Shaping a minibinder against EIICBA-Glc 2

The target is EIICBA-Glc 2 from Bacillaceae, and the sequence used here may be a single domain of it.

Target sequence: MFKNLFKKSKDQHIYAPVNGKIVSLENVPDPVFSQKMMGEGIAILPSDGKIAAPFDGKVVQIPETKHAIGLVTDEGLELLIHVGLETVGLKGEGFRVEVNTGDTVSKGQLLMEADLPYIKEHAADIITPIIITNSNDLDKQFTYAEETVAKQGETMIITLN

The site has a hydrophobic patch made of V32, F33, M37 and M38. It also takes in a stretch running from V60 to H67 and several acidic residues, notably D30, E78, E86 and D137.

Starting binder sequence: RPMLTQIPFGDDLFVYVRPIPGSGGKRVRLWITSNAFYDPDIDDPDGVVILDVTVDEAREIIQALLRELRASRR

Predicted starting complex, target first:
């Protein structure tokens, strides 16, 4: 019997970018996310405001209002981390971004800090959707974490295979 | 105030989304504009594309715009 010379396709993992509680996307109180208008994903209710890269990749978008970060893997998976809800209205207040569009980032690298008390007081919610924005264009199955606790850089929140 | 969500597509195009009251969560209004700070309760709608659509139609429009944004980066 010939040895299989080709490895099976390696699973891709999205690690938790923030510490907190894992929440299914359907329970986010914003139809843009809960109705999957921007794609498949999950959310995290953050326990602290440090947002780290969930995989090795490149920064493709940082809105002028700094409330979100878009990333891409070499395999072409595009991810949006959207910090809080209606946070575009803060006009950059409460966010400090540590990277630039075009930067290469490594898993666990700090991307930004969010002032959660400020966001909780001035925006709609701190819950943070994590969306695969090209999920409909990927030929992959998505498996979501069964855990309820997200540990930044450790918990595999989404597995693609 | 009804929830208003902005979806930015790069620096030049924005879609604002609001549920239509009384639609049972099945319809939304979209405002498509170059104004990053548009407020449909205050601002003049001149030059703004306004669509009253189902959630499924909104998803298709948003996904088409995301594909165009990705293509523009290549």
């Amino acid at each position: 019997m010939f040895k299989n010379l080709f490895k099976k396709s390696k699973d891709q993992h999205i690690y938790a970018p923030v510490n907190g509680k894992i929440v299914s996307l359907e329970n986010v109180p914003d139809p843009v996310f809960s109705q999957k208008m921007m794609g498949e994903g999950i959310a995290i209710l953050p326990s602290d405001g440090k947002i780290a890269a969930p995989f090795d990749g490149k920064v493709v978008q940082i809105p002028e209002t700094k409330h979100a970060i878009g990333l891409v893997t070499d395999e072409g998976l595009e991810l949006l981390i959207h910090v809080g809800l209606e946070t575009v209205g803060l006009k950059g207040e409460g966010f400090r971004v540590e990277v630039n569009t075009g930067d290469t980032v490594s898993k666990g690298q700090l991307l930004m800090e969010a002032d959660l008390p400020y966001i909780k007081e001035h925006a709609a919610d701190i819950i943070t959707p994590i969306i695969i924005t090209n999920s409909n264009d990927l030929d992959k199955q998505f498996t979501y974490a069964e855990e309820t606790v997200a540990k930044q850089g450790e918990t595999m929140i989404i597995t693609l295979n | 105030r009804p929830m208003l969500t902005q979806i930015p597509f790069g620096d030049d195009l924005f879609v604002y989304v609001r549920p239509i009251p009384g639609s049972g969560g099945k319809r939304v209004r979209l405002w498509i504009t170059s104004n990053a700070f548009y407020d449909p309760d205050i601002d003049d709608p001149d030059g703004v594309v306004i669509l009253d659509v189902t959630v499924d139609e909104a998803r298709e429009i948003i996904q088409a715009l995301l594909r165009e944004l990705r293509a523009s980066r290549r």

This 74-residue minibinder meets the site mainly with its first two strands and a helix. Each step mutates the current lead, the best design so far, and is compared with it. Nothing here is measured: the structures are computed, and every effect on binding is a prediction from a calculated score.

The first step is L4→I/R67→Q. The binder's loop residue L4 only grazes target E86, while R67, on the helix, forms a salt bridge with target D137. The pair is inferior by the score. I4 makes a backbone hydrogen bond to E86, but Q67 hardly reaches D137. The lost charge pair is the likely cost, though neither mutation is tested alone.

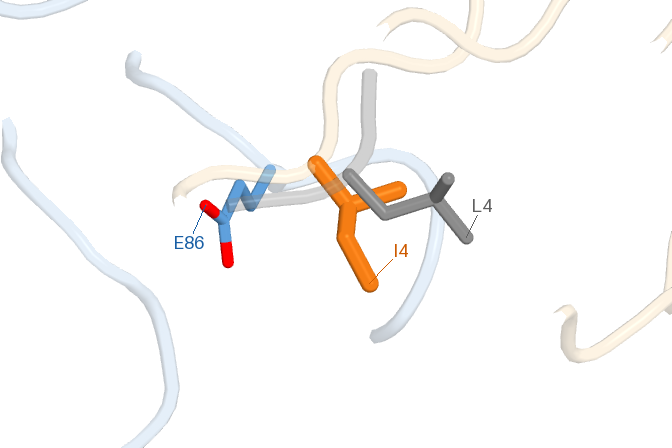
L4→I beside target E86, with the old side chain in gray, the new one in orange and the target in blue. Each close-up shows one of several predicted models, with close polar atoms joined by dashes; the discussion ignores those that don't recur across predictions.

Q6→M changes a residue of the first strand that rests against target V88. The score is about level, and the mutation is not kept. Methionine lies against V88 too, so this contact seems to accept either long side chain.

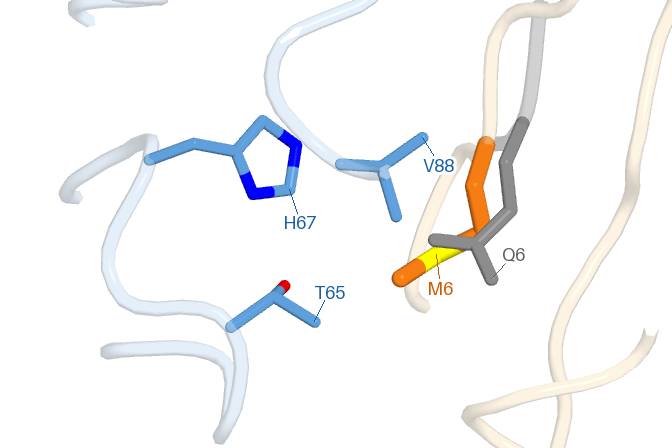
Q6→M with target T65, H67 and V88.

Next comes I62→L/Q63→V/L66→W/R73→H. On the binder's helix, I62 touches target M37, Q63 hydrogen-bonds to the backbone of target M37 and M38, and L66 touches M38. Just past the helix, R73 lies on target V60 and pairs with target E78. By the score, the result is far inferior. L62 shifts to M38 and W66 adds target Q61, E78 and T133, but V63 and H73 make no stable contact. Losing those two polar anchors probably outweighs the added packing.

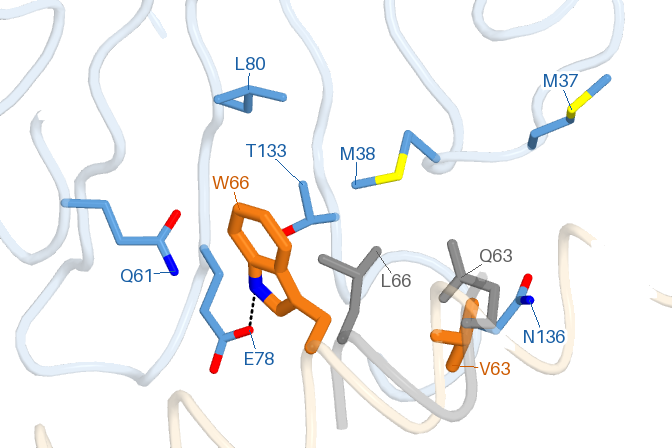
L66→W and Q63→V with target M37, M38, Q61, E78 and T133.

L66→F alters only the helix leucine that touches target M38. It scores much the same, so leucine stays. The ring keeps M38 and reaches target T133, while binder A58 loses target M37. There appears to be room for an aromatic residue, but little reward.

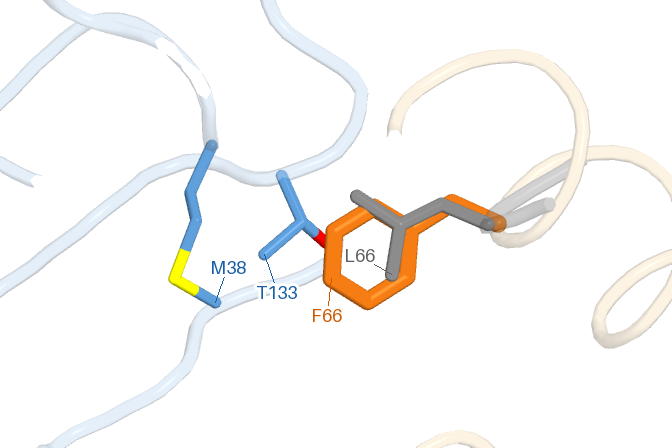
L66→F with target M38 and T133.

L66→I replaces the same M38-contacting leucine with its isomer. This variant proves inferior by the score. Isoleucine touches target T133 instead of M38, and its branch near the backbone may fit this helical position less well.

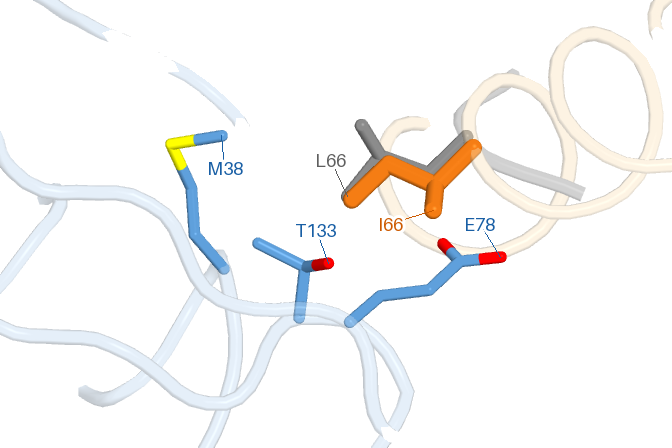
L66→I with target M38, E78 and T133.

Consider Q6→M/F37→L/R59→Q/Q63→N. Binder Q6 touches target V88, and the loop residue F37 touches target K91. On the helix, R59 and Q63 between them hydrogen-bond to the target backbone from Q35 to M38, and R59 also lies along K36 and M37. The combination is far inferior by the score. The binder cannot be placed reliably, so there are no new contacts to read. One possibility is that the shorter side chains at 59 and 63 fail to reach the target backbone.

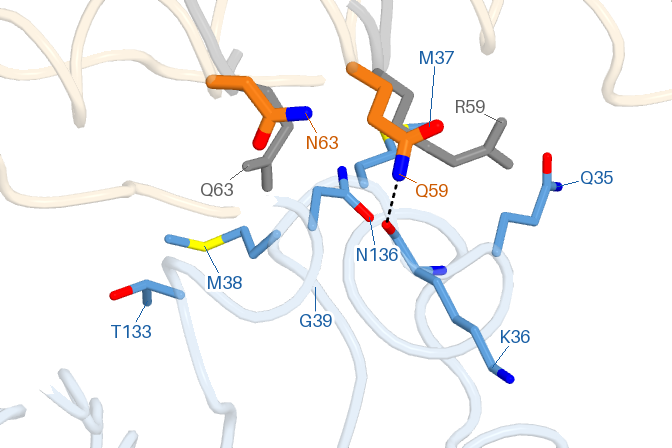
R59→Q and Q63→N with target Q35, K36, M37 and M38.

I7→V removes one carbon from a strand residue sitting against target V32 and M38. The score hardly moves, and the starting design remains the current lead. V7 has no lasting contact and binder T5 loses its hydrogen bond to target D30. In possible compensation, binder V17 gains target M37 and binder R70 bonds to the backbone of target T133.

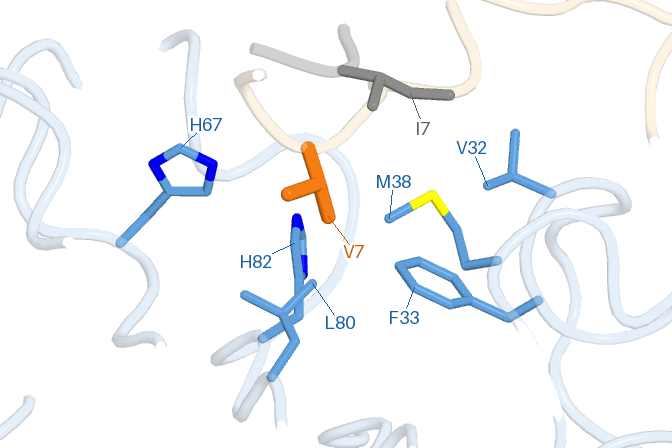
I7→V with target V32, F33 and M38.

In P8→F/P21→E, the first proline lies in the first strand against target P63, and the second is in a loop with no steady contact. The pair is superior by the score and becomes the current lead. F8 spreads over target Q61, P63, H67, A68 and L80, binder G10 gains a backbone hydrogen bond to Q61, and E21 stays off the interface. The wider packing may help, but its share cannot be separated from that of E21.

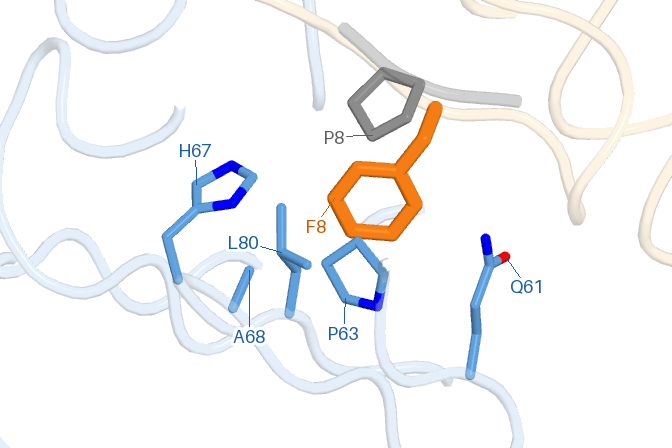
P8→F with target Q61, P63, H67, A68 and L80.

R73→K exchanges one positive residue for another. In the current lead, the arginine touches target V60, hydrogen-bonds to Q61 and forms a salt bridge with E78. Lysine is inferior by the score. It merely brushes V60, which suggests that charge is not enough without arginine's reach and broad guanidinium group.

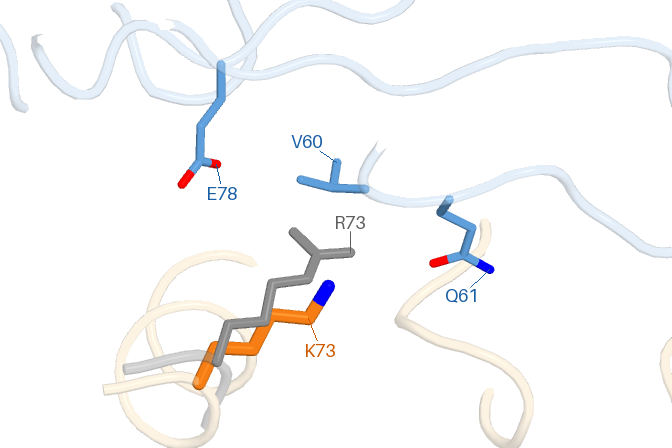
R73→K with target V60, Q61 and E78.

M3→E/F37→D puts acids in two binder loops, where M3 touches target D30 and E86, and F37 now touches target T65. The score rates this inferior. D37 does form a salt bridge with target K91, but E3 sits against target P29 and D30, and binder D11 comes close to target E64. Repulsion between acids plausibly costs more than the new bridge returns.

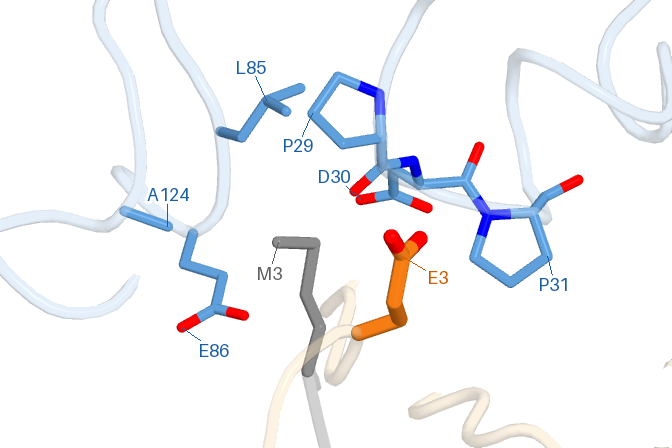
M3→E with target P29, D30 and E86.

L69→W enlarges a helix residue that only skims target Q61. This design is superior by the score, and W69 is carried forward. The indole packs against Q61, probably because it spans a gap that leucine leaves open. Since this is a single mutation, the gain can be assigned to it.

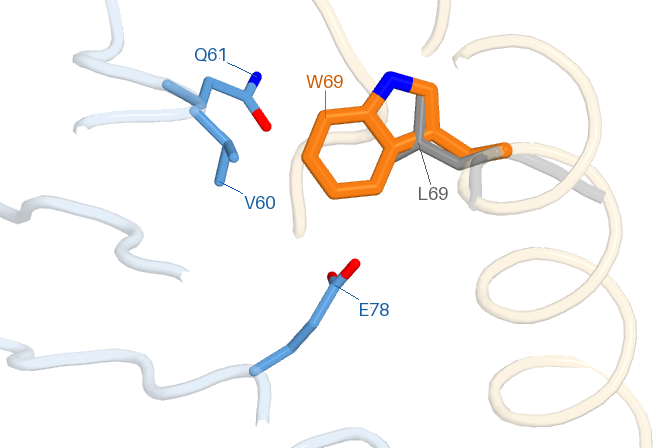
L69→W with target V60, Q61 and E78.

P2→G/M3→A/S34→A/F37→Y is confined to the binder's loops. P2 grazes target E86, M3 touches target D30 and E86, S34 has no steady partner, and F37 lies on target E64 and T65. The outcome is roughly a tie, and none of these is kept. Y37 adds target K91, A3 retains only E86, and G2 and A34 make no stable contact. Small gains and losses may cancel.

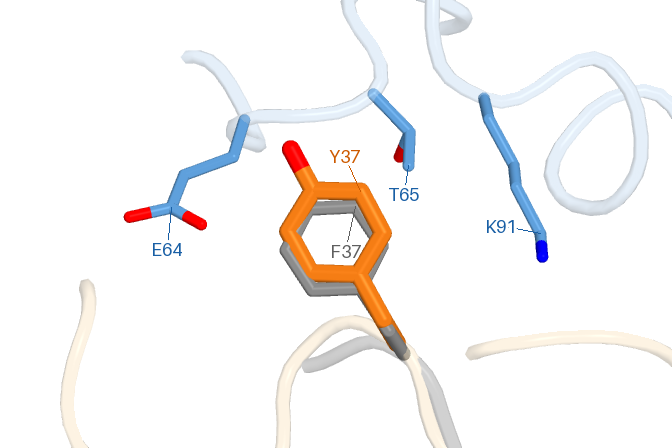
F37→Y with target E64, T65 and K91.

In F8→W/R73→H, the binder's phenylalanine starts against target Q61, P63, A68 and L80, and its arginine against target V60 and E78. The variant comes out inferior by the score. W8 adds target H67 and H82, but H73 lets go of the target, and binder Q63 loses its bond to the backbone of target M38. Given the lysine result, the missing arginine is the likelier cause.

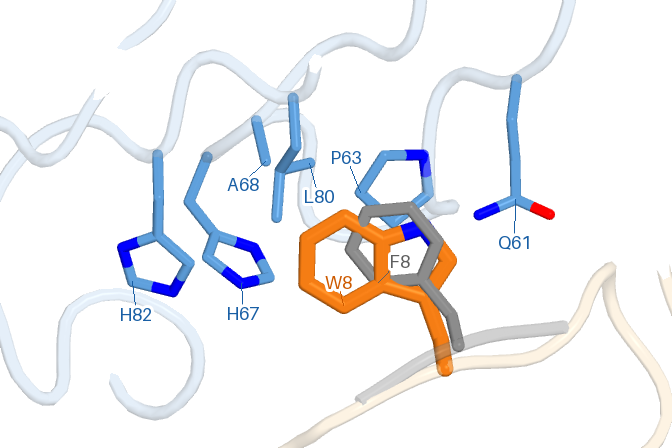
F8→W with target Q61, P63, H67, A68, L80 and H82.

T5→K changes a strand threonine that hydrogen-bonds to target D30 and nestles against V32 and F33. By the score, it is inferior by a wide margin. Lysine keeps V32 and F33 and bonds to target H82, but forms no pair with D30. The spot seems suited to a short hydroxyl side chain, and a long charged one may be costly to bury there.

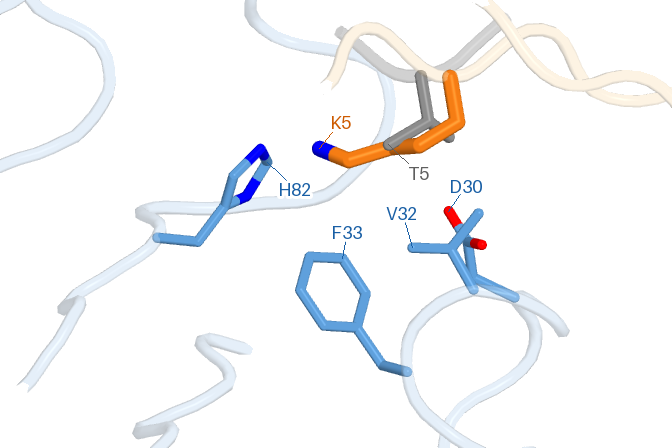
T5→K with target D30, V32, F33 and H82.

Now take Q6→M/F8→P/F37→Y/Y38→F. Binder Q6 touches target V88, F8 covers target Q61, P63, A68 and L80, F37 touches target E64 and T65, and its loop neighbor Y38 has no stable contact. The set is superior by the score, and all four mutations enter the current lead. M6 keeps V88, Y37 adds target K91, F38 stays off the interface, and binder L66 gains target T133. The restored P8 touches just Q61 and P63, with a backbone hydrogen bond to Q61. These contacts do not clearly explain the gain, since M6 and Y37 each appeared in an earlier tie. They do show that a large ring at position 8 is dispensable in this setting.

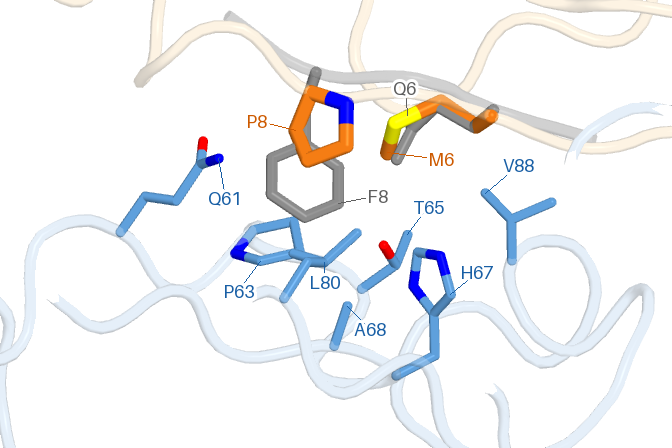
F8→P and Q6→M with target Q61, P63, A68, L80 and V88.

L4→F/R70→Y alters a loop residue whose backbone bonds to target E86, and a helix arginine that lies on target E78 and N134 while pairing with D137. The score places it far below the current lead. F4 keeps the backbone bond and adds target V88. Y70 rests on target V60 and E78 with no bridge to D137, and binder R73 loses its hold on V60 and E78. The tyrosine may therefore remove one salt bridge directly and another by displacing its neighbor.

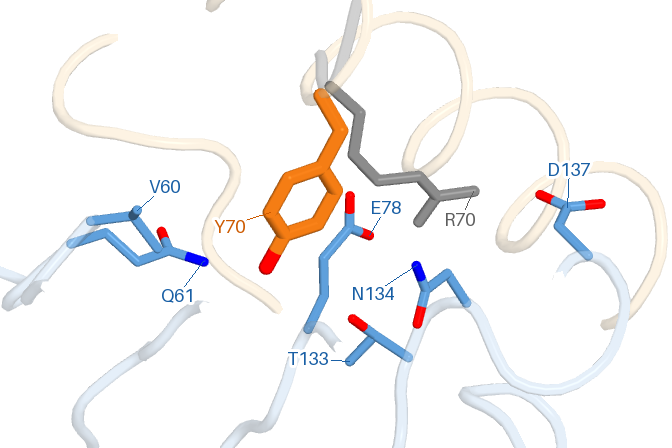
R70→Y with target V60, E78, N134 and D137.

T5→D returns to the threonine that bonds to target D30 and touches V32 and F33. Aspartate is inferior by the score. It trades those contacts for packing on target E86 and a bond to that residue's backbone, and its charge lies near that of D30. Repulsion is a likely factor, and both replacements of T5 forfeit the D30 hydrogen bond.

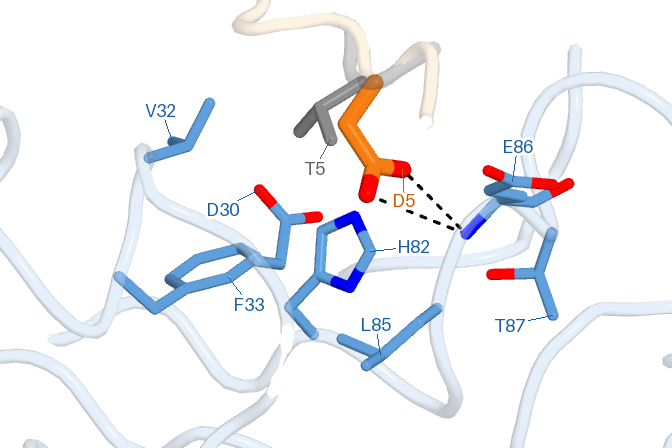
T5→D with target D30, V32, F33 and E86.

I7→M/V17→T/A36→L/R67→E ranges across the binder. In the strands, I7 touches target V32 and M38, and V17 touches V32. The loop residue A36 skims target E64 and T65, and R67 on the helix pairs with target D137. This design is far inferior by the score. M7 and T17 keep the same partners and L36 settles onto E64 and T65, but E67 puts a negative charge beside D137. That reversal is the main suspect, in line with the step containing R67→Q, although neither step isolates the position.

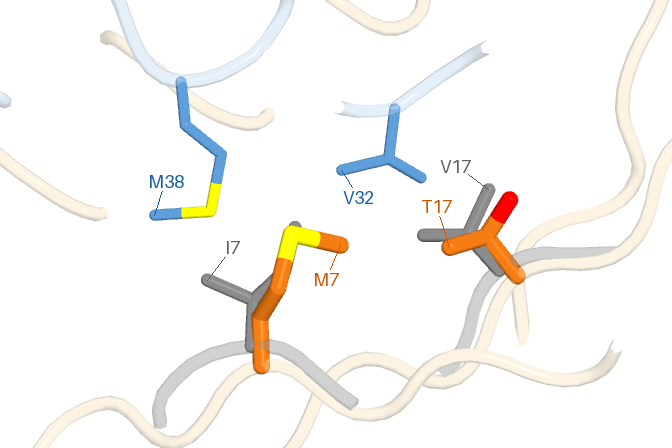
I7→M and V17→T with target V32 and M38.

The best design overall is thus the starting binder with Q6→M/P21→E/F37→Y/Y38→F/L69→W, position 8 having returned to proline. It is far superior to the start by the score, and its interface is predicted with confidence.

Final binder sequence: RPMLTMIPFGDDLFVYVRPIEGSGGKRVRLWITSNAYFDPDIDDPDGVVILDVTVDEAREIIQALLREWRASRR

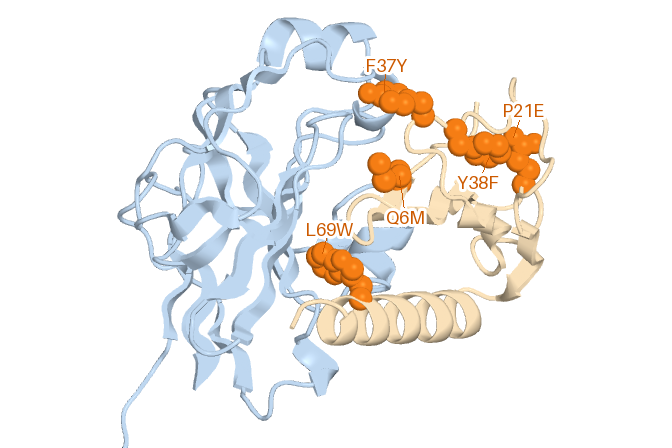
The final complex, with the target in pale blue, the binder in pale orange and the side chains that differ from the start as orange spheres.

Against this target, the predictions favor a binder that covers the hydrophobic patch and meets the acids E78 and D137 with arginines. Binder R67 and R70 pair with D137, and R73 pairs with E78, where even lysine falls short. Binder I7, V17, V55 and I62 supply aliphatic packing on target V32, M37 and M38, while the long polar side chains of R59 and Q63 reach the target backbone. Binder position 5 favors threonine, small and able to bond to target D30, and position 69 favors tryptophan over leucine against target V60 and Q61. Binder position 66 accepts leucine or phenylalanine, and positions 6, 8 and 37 also allow some variety.

The predictions disfavor acids near target D30 or D137, a charge of either sign at binder position 5, and isoleucine at 66. Designs that shorten R59 or Q63, or give up one of the salt-bridging arginines, also fare worse, and added packing elsewhere does not make up for those losses in any variant tried.